Researcher: The target is an HTH asnC-type domain-containing protein from Gammaproteobacteria.

Target sequence: MDAIDIRLLKLLQNNAEMTIQSLSKEVHLSTTPCWKRINQLKKLGYISKTVSLIDRKRIGLKVTTMVFVTVNTHDPEKLRLFARTIQELPEVIECFRMSGEIDYILKVVVNDIDSYDSFYKRLIEKVHFLKVTSHFAIEEIKSTTEIPLDHLEK

Starting nanobody sequence: QVQLVESGGGSVQAGGSLRLSCVASGDISSILLMGWFRQAPGKEREGVAALYPYLDKTYYADSVKGRFTVSLDNAKNTVYLQMNSLKPEDTALYYCAALKTYTLDPLPPEEFDYWGQGTQVTVSA

Predicted complex (target, then binder):
Amino acid sequence: MDAIDIRLLKLLQNNAEMTIQSLSKEVHLSTTPCWKRINQLKKLGYISKTVSLIDRKRIGLKVTTMVFVTVNTHDPEKLRLFARTIQELPEVIECFRMSGEIDYILKVVVNDIDSYDSFYKRLIEKVHFLKVTSHFAIEEIKSTTEIPLDHLEK
Amino acid sequence: QVQLVESGGGSVQAGGSLRLSCVASGDISSILLMGWFRQAPGKEREGVAALYPYLDKTYYADSVKGRFTVSLDNAKNTVYLQMNSLKPEDTALYYCAALKTYTLDPLPPEEFDYWGQGTQVTVSA
Repeated sequence: MDAIDIRLLKLLQNNAEMTIQSLSKEVHLSTTPCWKRINQLKKLGYISKTVSLIDRKRIGLKVTTMVFVTVNTHDPEKLRLFARTIQELPEVIECFRMSGEIDYILKVVVNDIDSYDSFYKRLIEKVHFLKVTSHFAIEEIKSTTEIPLDHLEK
Repeated sequence: QVQLVESGGGSVQAGGSLRLSCVASGDISSILLMGWFRQAPGKEREGVAALYPYLDKTYYADSVKGRFTVSLDNAKNTVYLQMNSLKPEDTALYYCAALKTYTLDPLPPEEFDYWGQGTQVTVSA
């Protein structure tokens, strides 16, 4: 991967709808070699997929919650059950197993507090926790899909 | 930290009205849930009303539905309890409380972390 490939990644992660004509001008190539570089980036998995970003507020998903979970045991079977349960909950858009005193953090999106109540009931019915603390996001200061690429530059 | 100070209590005859105020010191925007509680002599503290400051959701105990209204003034960091059609059984020490985290049932007092000193409401027959 060279400086041209890195530049293409920067452009595409910011606007995936840029035409080959626009991209080739930005990297000072003709369209054919530019197209080949982009396809190679996809083939090698540097570009994993292309998706649209949906505005959650416009579609009514107004509530974002960070759920902090402590489990009563680190039994491998119970940990596998927890992971399966989380995979089946569409409201959970991210889940991390953490070091330290908190075992898991879940990022949950719902439309209102009544929907969160329903989600919470389903969660606690399926998994037994030592402690669950839910913190509602009051303000989204930053949310981006842009990945820093500076470490790739030589 | 959250500090809560109630005011607006007093004496009133049955059928009257009072408005209680709770001024929060600190960042009320970090509070998920505000509640009003009361304790009559010889009784346990009970939930009266609660509100989610930014989610447009309120809760009321059955005993006060239709008579009491909880509201928020963000500019003053103040939660109000408008009490109408007061009854002698509403006589109690009224507390403001706050919680920064979620609870399934917002009226039990055990869930709340921050409390004021209370303001007395006395309703005479």

Modeller: Every structure and outcome here is a computed prediction, not a laboratory measurement.

Researcher: The first mutant is Y102T, numbering straight along the chain. The binder's Tyr102, in CDR3, lies against the target's Ile113, Tyr116, Asp117, Tyr120, Ser134 and Phe136. It hydrogen-bonds to Asp117 and, backbone to backbone, to Ser134. Is the mutant predicted to hold on more tightly?

Modeller: Seemingly not; its predicted grip loosens sharply. No reliable binding arrangement emerges. Threonine keeps a hydroxyl but is probably too short to fill the ring's space or reach Asp117.

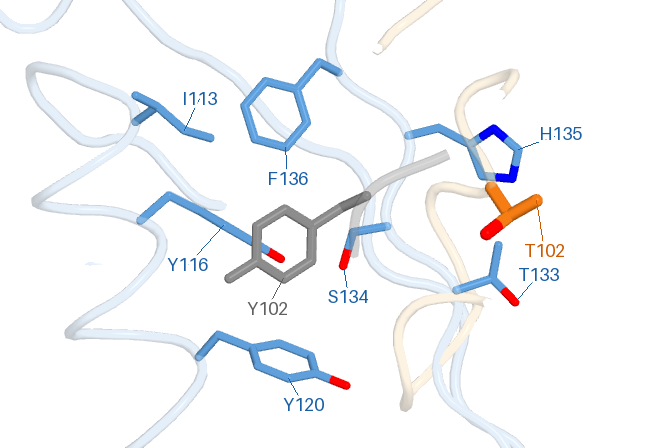
Y102T overlaid on the parent's pose near the target's Ile113, Tyr116, Tyr120 and Phe136, with the old side chain gray, the new one orange and target residues blue. Only one of the repeated predictions is pictured each time, with dashes for its possible hydrogen bonds; the text goes by what most predictions agree on, which may be fewer bonds.

Researcher: The binder's Leu55, in CDR2, touches the target's Ile113 and Phe136. How does L55F alter the modelled interaction?

Modeller: The predicted interaction is enhanced. Phe55 keeps those partners and adds the target's Val63 and Ile138, although the binder's Tyr102 slips off Ile113. The larger ring probably covers this hydrophobic patch more fully. L55F joins the parent sequence, the best design so far.

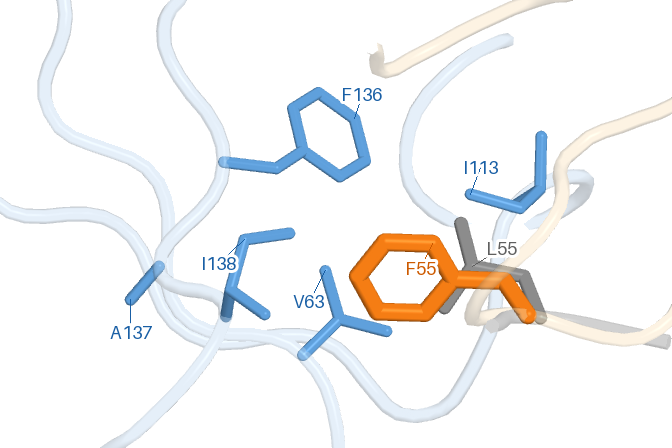
L55F beside the target's Val63, Ile113, Phe136 and Ile138.

Researcher: Now Y102E, replacing the binder ring that rests on the target's Tyr116, Tyr120, Ser134 and Phe136 and bonds to Asp117. Worth it?

Modeller: Probably not; binding is predicted to fall steeply, with no dependable pose. Glutamate would put a negative charge among aromatic rings and beside the target's acidic Asp117.

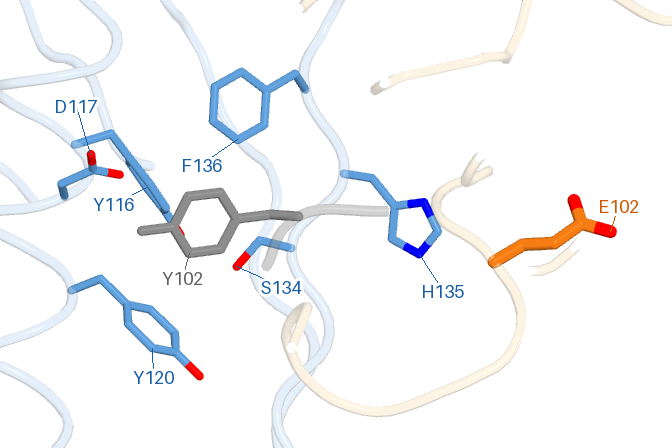
Y102E overlaid on the parent's pose near the target's Tyr116, Asp117, Tyr120 and Phe136.

Researcher: Take F55W together with Y102E. The binder's Phe55 covers the target's Val63, Ile113, Phe136 and Ile138, while Tyr102 sits in its aromatic pocket. How does the pair change predicted affinity?

Modeller: It probably lowers it greatly, and the complex is too uncertain to read. Y102E does that alone, so this says little about tryptophan at 55.

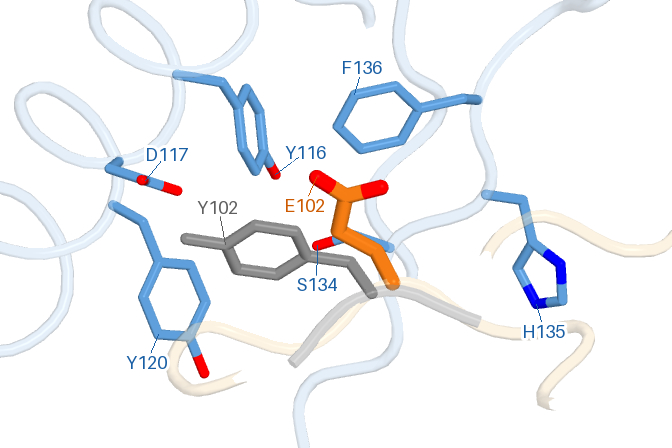
Y102E from the double mutant, overlaid on the parent's pose near the target's Tyr116, Asp117, Tyr120 and Phe136.

Researcher: The binder's Leu104, in CDR3, leans on a target helix at Asp117, Tyr120 and Lys121. What happens with L104D?

Modeller: Predicted affinity falls a long way, and no convincing pose remains. Lys121 might seem an inviting partner, but aspartate likely sacrifices nonpolar packing and is repelled by Asp117.

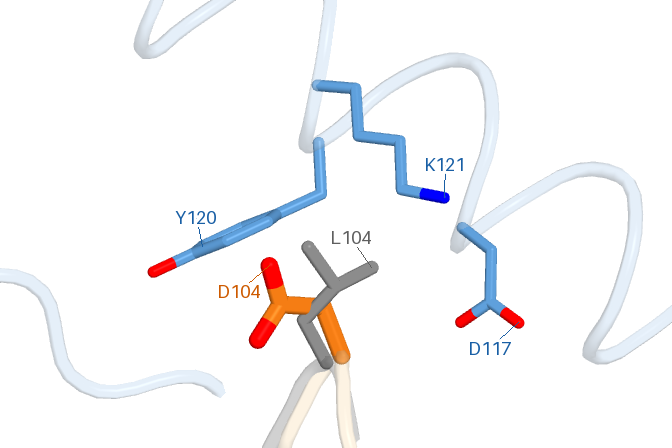
L104D beside the target's Asp117, Tyr120 and Lys121.

Researcher: And L104Q, replacing the same leucine on that helix? Does the mutant lose or gain affinity?

Modeller: It loses predicted affinity, though less severely. Gln104 still meets the target's Tyr120 and Lys121, but not Asp117. A neutral amide avoids charge repulsion, yet seems too polar to replace leucine well.

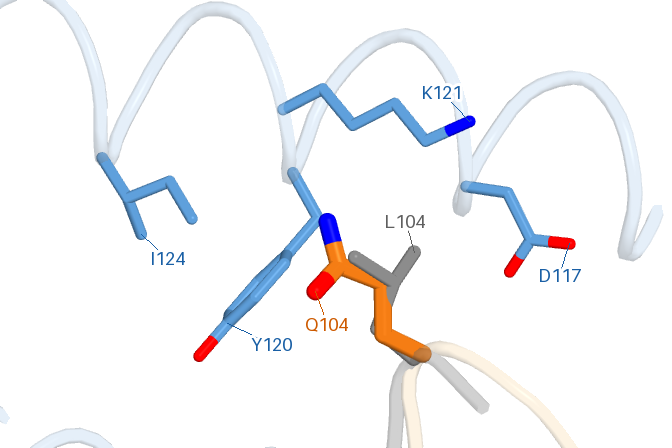
L104Q beside the target's Asp117, Tyr120, Lys121 and Ile124.

Researcher: Next come Y54M, D105E and E111K together. The binder's Tyr54, in CDR2, rests on the target's Ile138; its CDR3 residues Asp105 and Glu111 have no stable target partner. Does this mutant grip more tightly?

Modeller: Seemingly not; the modelled grip loosens. Met54 touches the target's Phe136 instead, the other swapped residues stay out of contact, and the binder's Tyr102 regains Ile113. The loss cannot be assigned to any one swap.

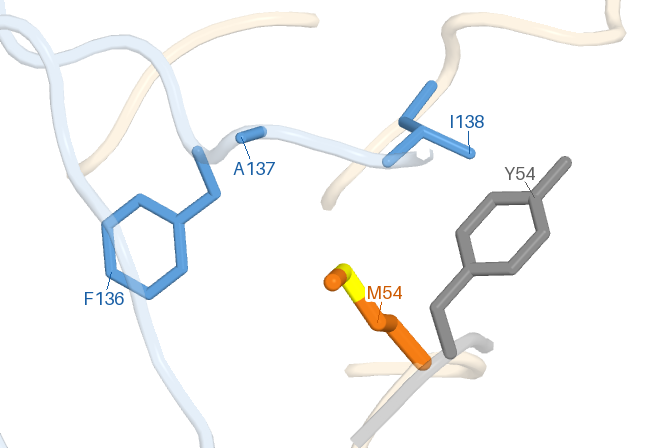
Y54M beside the target's Phe136, Ala137 and Ile138.

Researcher: Y102F keeps the binder ring that meets the target's Tyr116, Tyr120 and Phe136, but removes the hydroxyl available to Asp117. How does it alter the interaction?

Modeller: The predicted interaction is greatly diminished, with no trustworthy pose. Since only the hydroxyl is gone, its hydrogen bond to Asp117 probably matters.

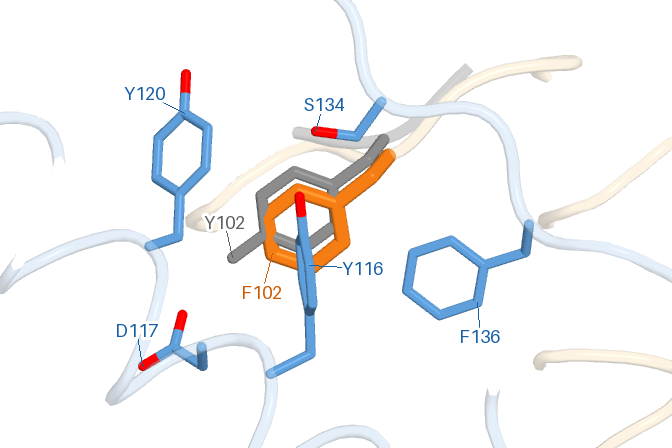
Y102F beside the target's Tyr116, Asp117, Tyr120 and Phe136.

Researcher: Consider Y54R with F112Y. The binder's Tyr54 contacts the target's Ile138, while its Phe112, in CDR3, has no lasting target contact. Worth it?

Modeller: Probably, yes. A gain in binding is predicted. Arg54 hydrogen-bonds to the backbone of the target's Ala137, Tyr112 stays out of contact, and the binder's Tyr102 recovers Ile113. Arginine's long reach and hydrogen-bond donors suit an exposed loop backbone, but this mutant cannot separate the swaps. Both enter the parent sequence.

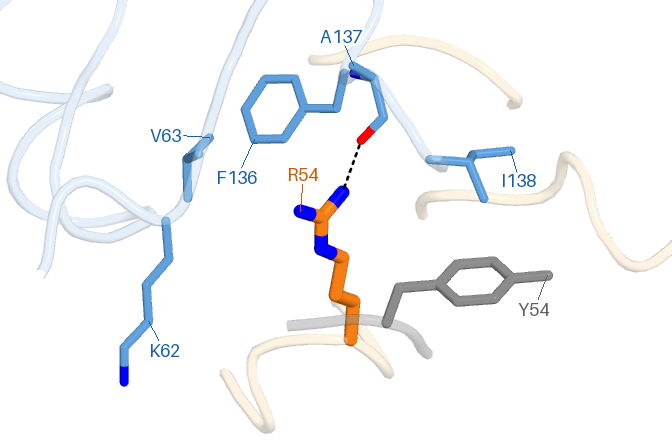
Y54R beside the target's Lys62, Val63, Phe136, Ala137 and Ile138.

Researcher: How does D105E alone change affinity? The binder's Asp105 makes no consistent contact with the target.

Modeller: It probably leaves predicted affinity about unchanged. Glu105 also lacks a partner, which fits a conservative swap outside the contact surface, though the binder's Tyr102 now also presses against Asp117. The parent sequence keeps Asp105.

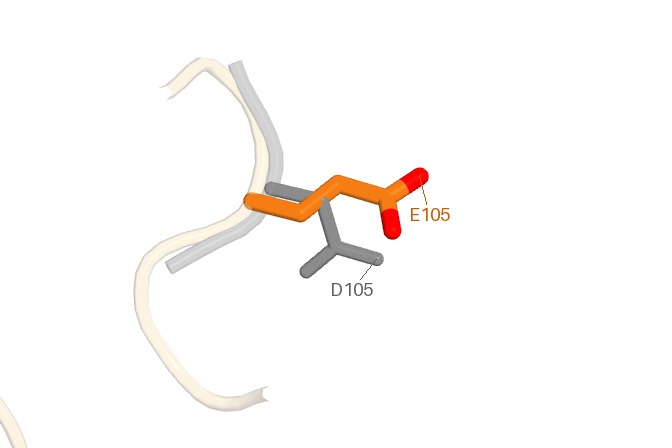
D105E, with no target residue near enough to draw.

Researcher: What happens when Y102F goes into this newer parent? Here the binder's Tyr102 touches the target's Ile113 as well as the aromatic pocket, and still bonds to Asp117 and Ser134.

Modeller: Predicted affinity falls, less drastically than before. Phe102 keeps the packing and the Ser134 backbone bond, but touches Asp117 without a hydrogen bond. The binder's Leu104 also loses Asp117. This again suggests that the hydroxyl adds something the ring cannot.

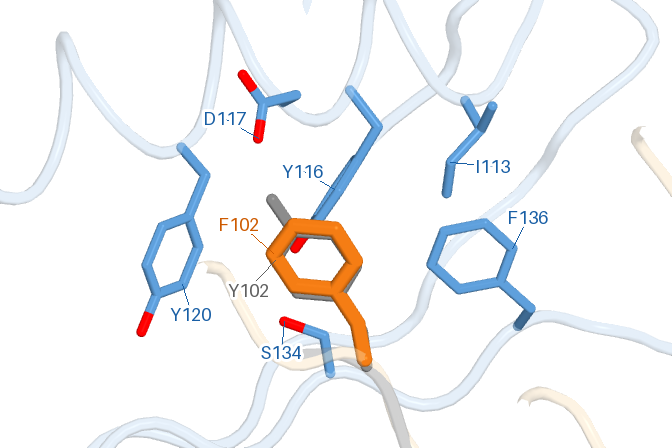
Y102F beside the target's Ile113, Tyr116, Asp117, Tyr120, Ser134 and Phe136.

Researcher: R54L replaces the binder arginine that bonds to the target's Ala137 backbone. Does it lose or gain affinity?

Modeller: It loses a great deal of predicted affinity. Leu54 finds no steady partner, although the binder's Tyr102 adds packing against Asp117. Leucine's side chain cannot donate a hydrogen bond, which probably explains the drop.

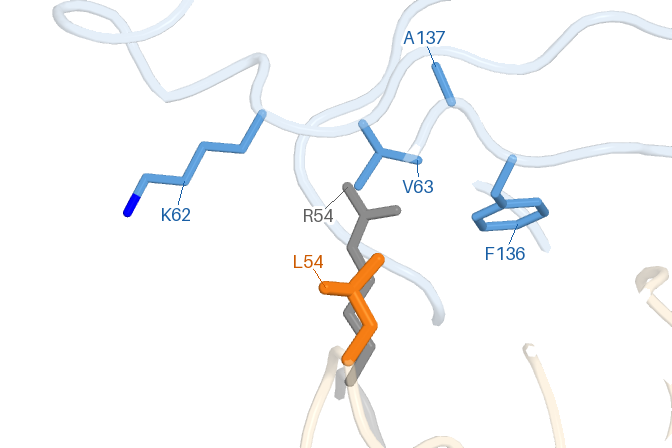
R54L beside the target's Lys62, Val63, Phe136 and Ala137.

Researcher: Now S29R, S30I and L104M. The binder's Ser29 and Ser30, in CDR1, only graze the target's Ile138, and Leu104 lies on Asp117, Tyr120 and Lys121. Does this mutant hold on more tightly?

Modeller: Seemingly yes, by the prediction. Arg29 and Ile30 still only brush Ile138. Met104 contacts Tyr120 and Lys121, while the binder's Tyr102 gains packing on Asp117. Flexible, nonpolar methionine may suit the helix, but glutamine has the same partners, so contacts alone don't explain the gain. All three swaps enter the parent sequence, with none individually credited.

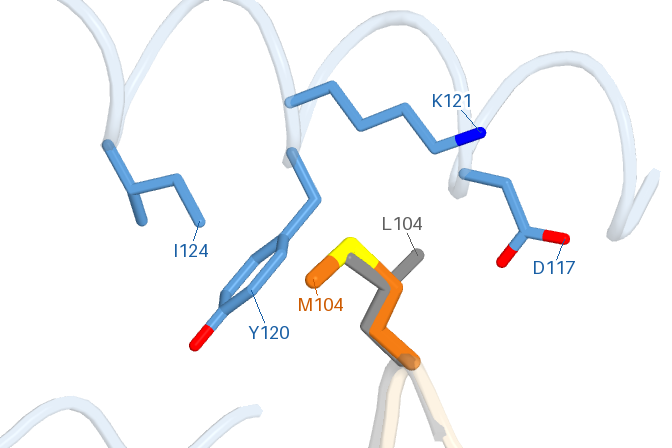
L104M beside the target's Asp117, Tyr120, Lys121 and Ile124.

Researcher: Take Y52W, F55L and Y102F. The binder's Tyr52, in CDR2, touches the target's Ile113; Phe55 now covers Val63, Ile113 and Phe136; and Tyr102 fills its pocket, bonded to Asp117. How is the interaction altered?

Modeller: It is predicted to be much diminished, with no credible pose. The mutant undoes a favorable swap and removes the hydroxyl at 102, so tryptophan at 52 cannot be judged.

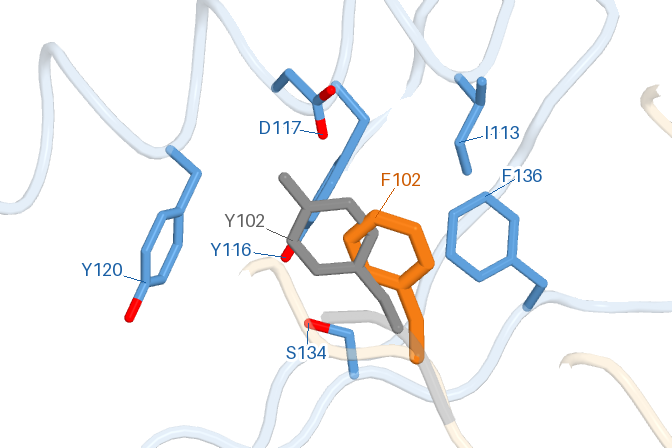
Y102F from the triple mutant, beside the target's Ile113, Tyr116, Asp117, Tyr120 and Phe136.

Researcher: What about R54M, at the binder's link to the target's Ala137 backbone? Worth it?

Modeller: Probably not; binding is predicted to fall heavily. Met54 only skims the target's Ala137 and Ile138. As with leucine, the hydrogen bond disappears, suggesting that a long, flexible side chain is not enough.

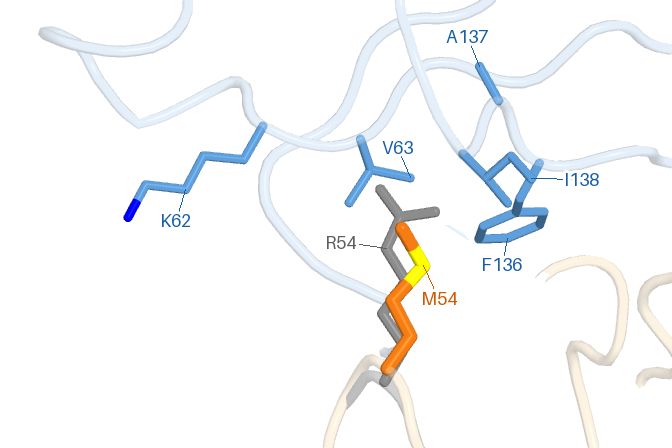
R54M beside the target's Lys62, Phe136, Ala137 and Ile138.

Researcher: How do L32I, Y52F and F55D change affinity? The binder's Leu32, in CDR1, touches the target's Phe136, Tyr52 meets Ile113, and Phe55 spans both plus Val63.

Modeller: They probably lower predicted affinity considerably. Ile32 keeps Phe136, and Phe52 adds it to Ile113. Asp55 touches Ile113 and bonds to its backbone, but abandons Val63 and Phe136 and sits near the target's like-charged Asp112. The binder's Lys57 gains packing on the target's Asp114, while Arg54 loses its Ala137 bond. Charge on the hydrophobic patch is a plausible cause, though not isolated.

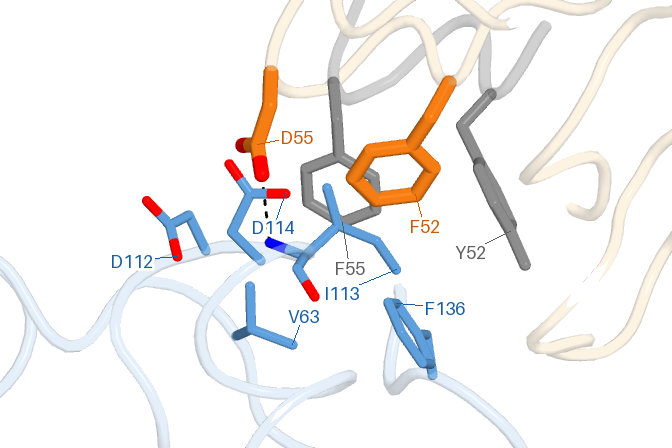
F55D and Y52F beside the target's Val63, Asp112, Ile113, Asp114 and Phe136.

Researcher: What happens with F55L, T101S and Y102L? The binder's Thr101, in CDR3, rests on the target's strand at Thr133 and His135, while Phe55 and Tyr102 both touch Ile113 and Phe136.

Modeller: Predicted affinity falls sharply, and the binder has no well-defined placement. Losing both rings and the bond to Asp117 could account for that, leaving serine's effect unknown.

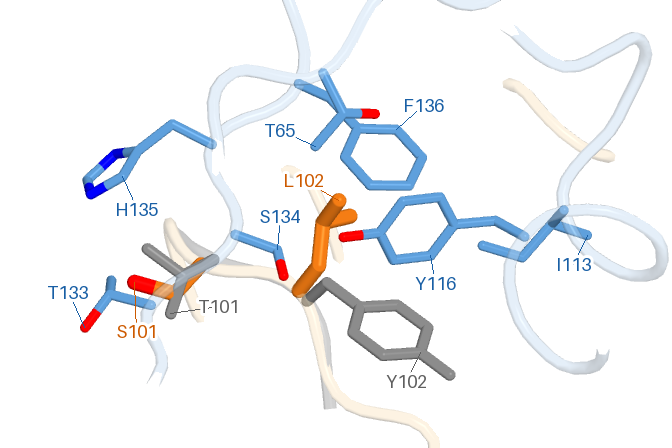
Y102L and T101S overlaid on the parent's pose near the target's Tyr116, Thr133, Ser134, His135 and Phe136.

Researcher: Consider R29I, F55V and Y102L. The binder's Arg29 grazes the target's Ile138, Phe55 covers the Val63 patch, and Tyr102 occupies the pocket beside Asp117. Is affinity lost or gained?

Modeller: Much is predicted to be lost, again without a reliable pose. Smaller aliphatic side chains probably underfill both aromatic positions, though the swaps' separate effects are unresolved.

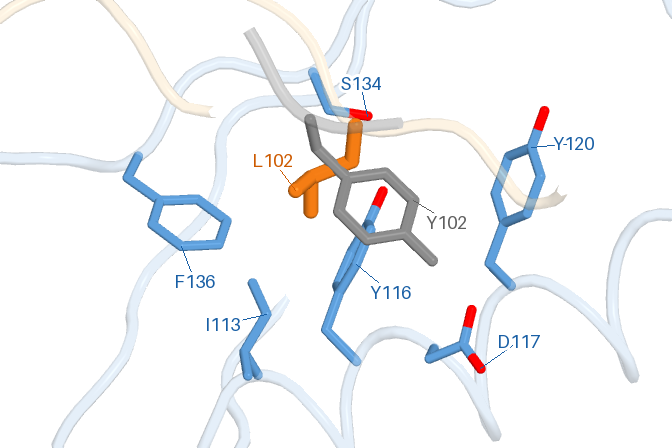
Y102L beside the target's Ile113, Tyr116, Asp117, Tyr120 and Phe136.

Researcher: Which design comes out best overall?

Modeller: The one carrying S29R, S30I, Y54R, L55F, L104M and F112Y. It is predicted to bind far better than the start, with moderate confidence in its interface.

Final sequence: QVQLVESGGGSVQAGGSLRLSCVASGDIRIILLMGWFRQAPGKEREGVAALYPRFDKTYYADSVKGRFTVSLDNAKNTVYLQMNSLKPEDTALYYCAALKTYTMDPLPPEEYDYWGQGTQVTVSA

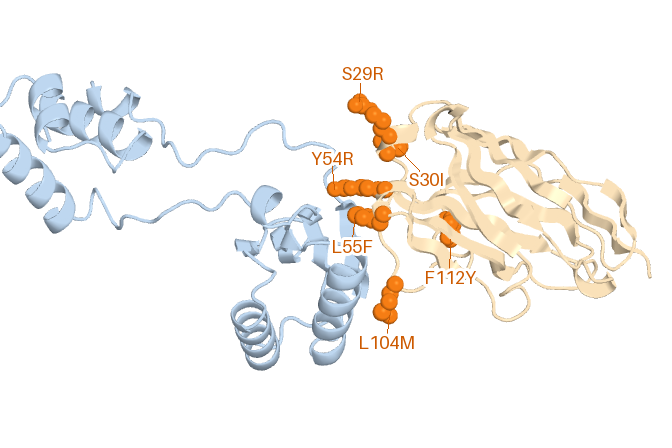
The final complex, with the target pale blue, the binder pale orange and side chains that differ from the start as orange spheres.

Researcher: What does this target want from a binder?

Modeller: The predictions favor tyrosine at binder position 102, with its ring among the target's Tyr116, Tyr120 and Phe136, its hydroxyl at Asp117 and its backbone paired with Ser134. They favor phenylalanine at 55 over the target's Val63, Ile113 and Phe136, arginine at 54 to reach the Ala137 backbone, and a nonpolar methionine or leucine at 104 against Tyr120 and Lys121.

The binder's Leu32, Tyr52 and Thr101 provide supporting contacts, and its Lys57 forms a salt bridge with the target's Asp114, but none is varied alone. The predictions disfavor replacing Tyr102, even with phenylalanine, putting leucine or methionine at 54, and making 104 polar. They also argue against acidic side chains near the target's Asp117 and, less certainly, Asp112.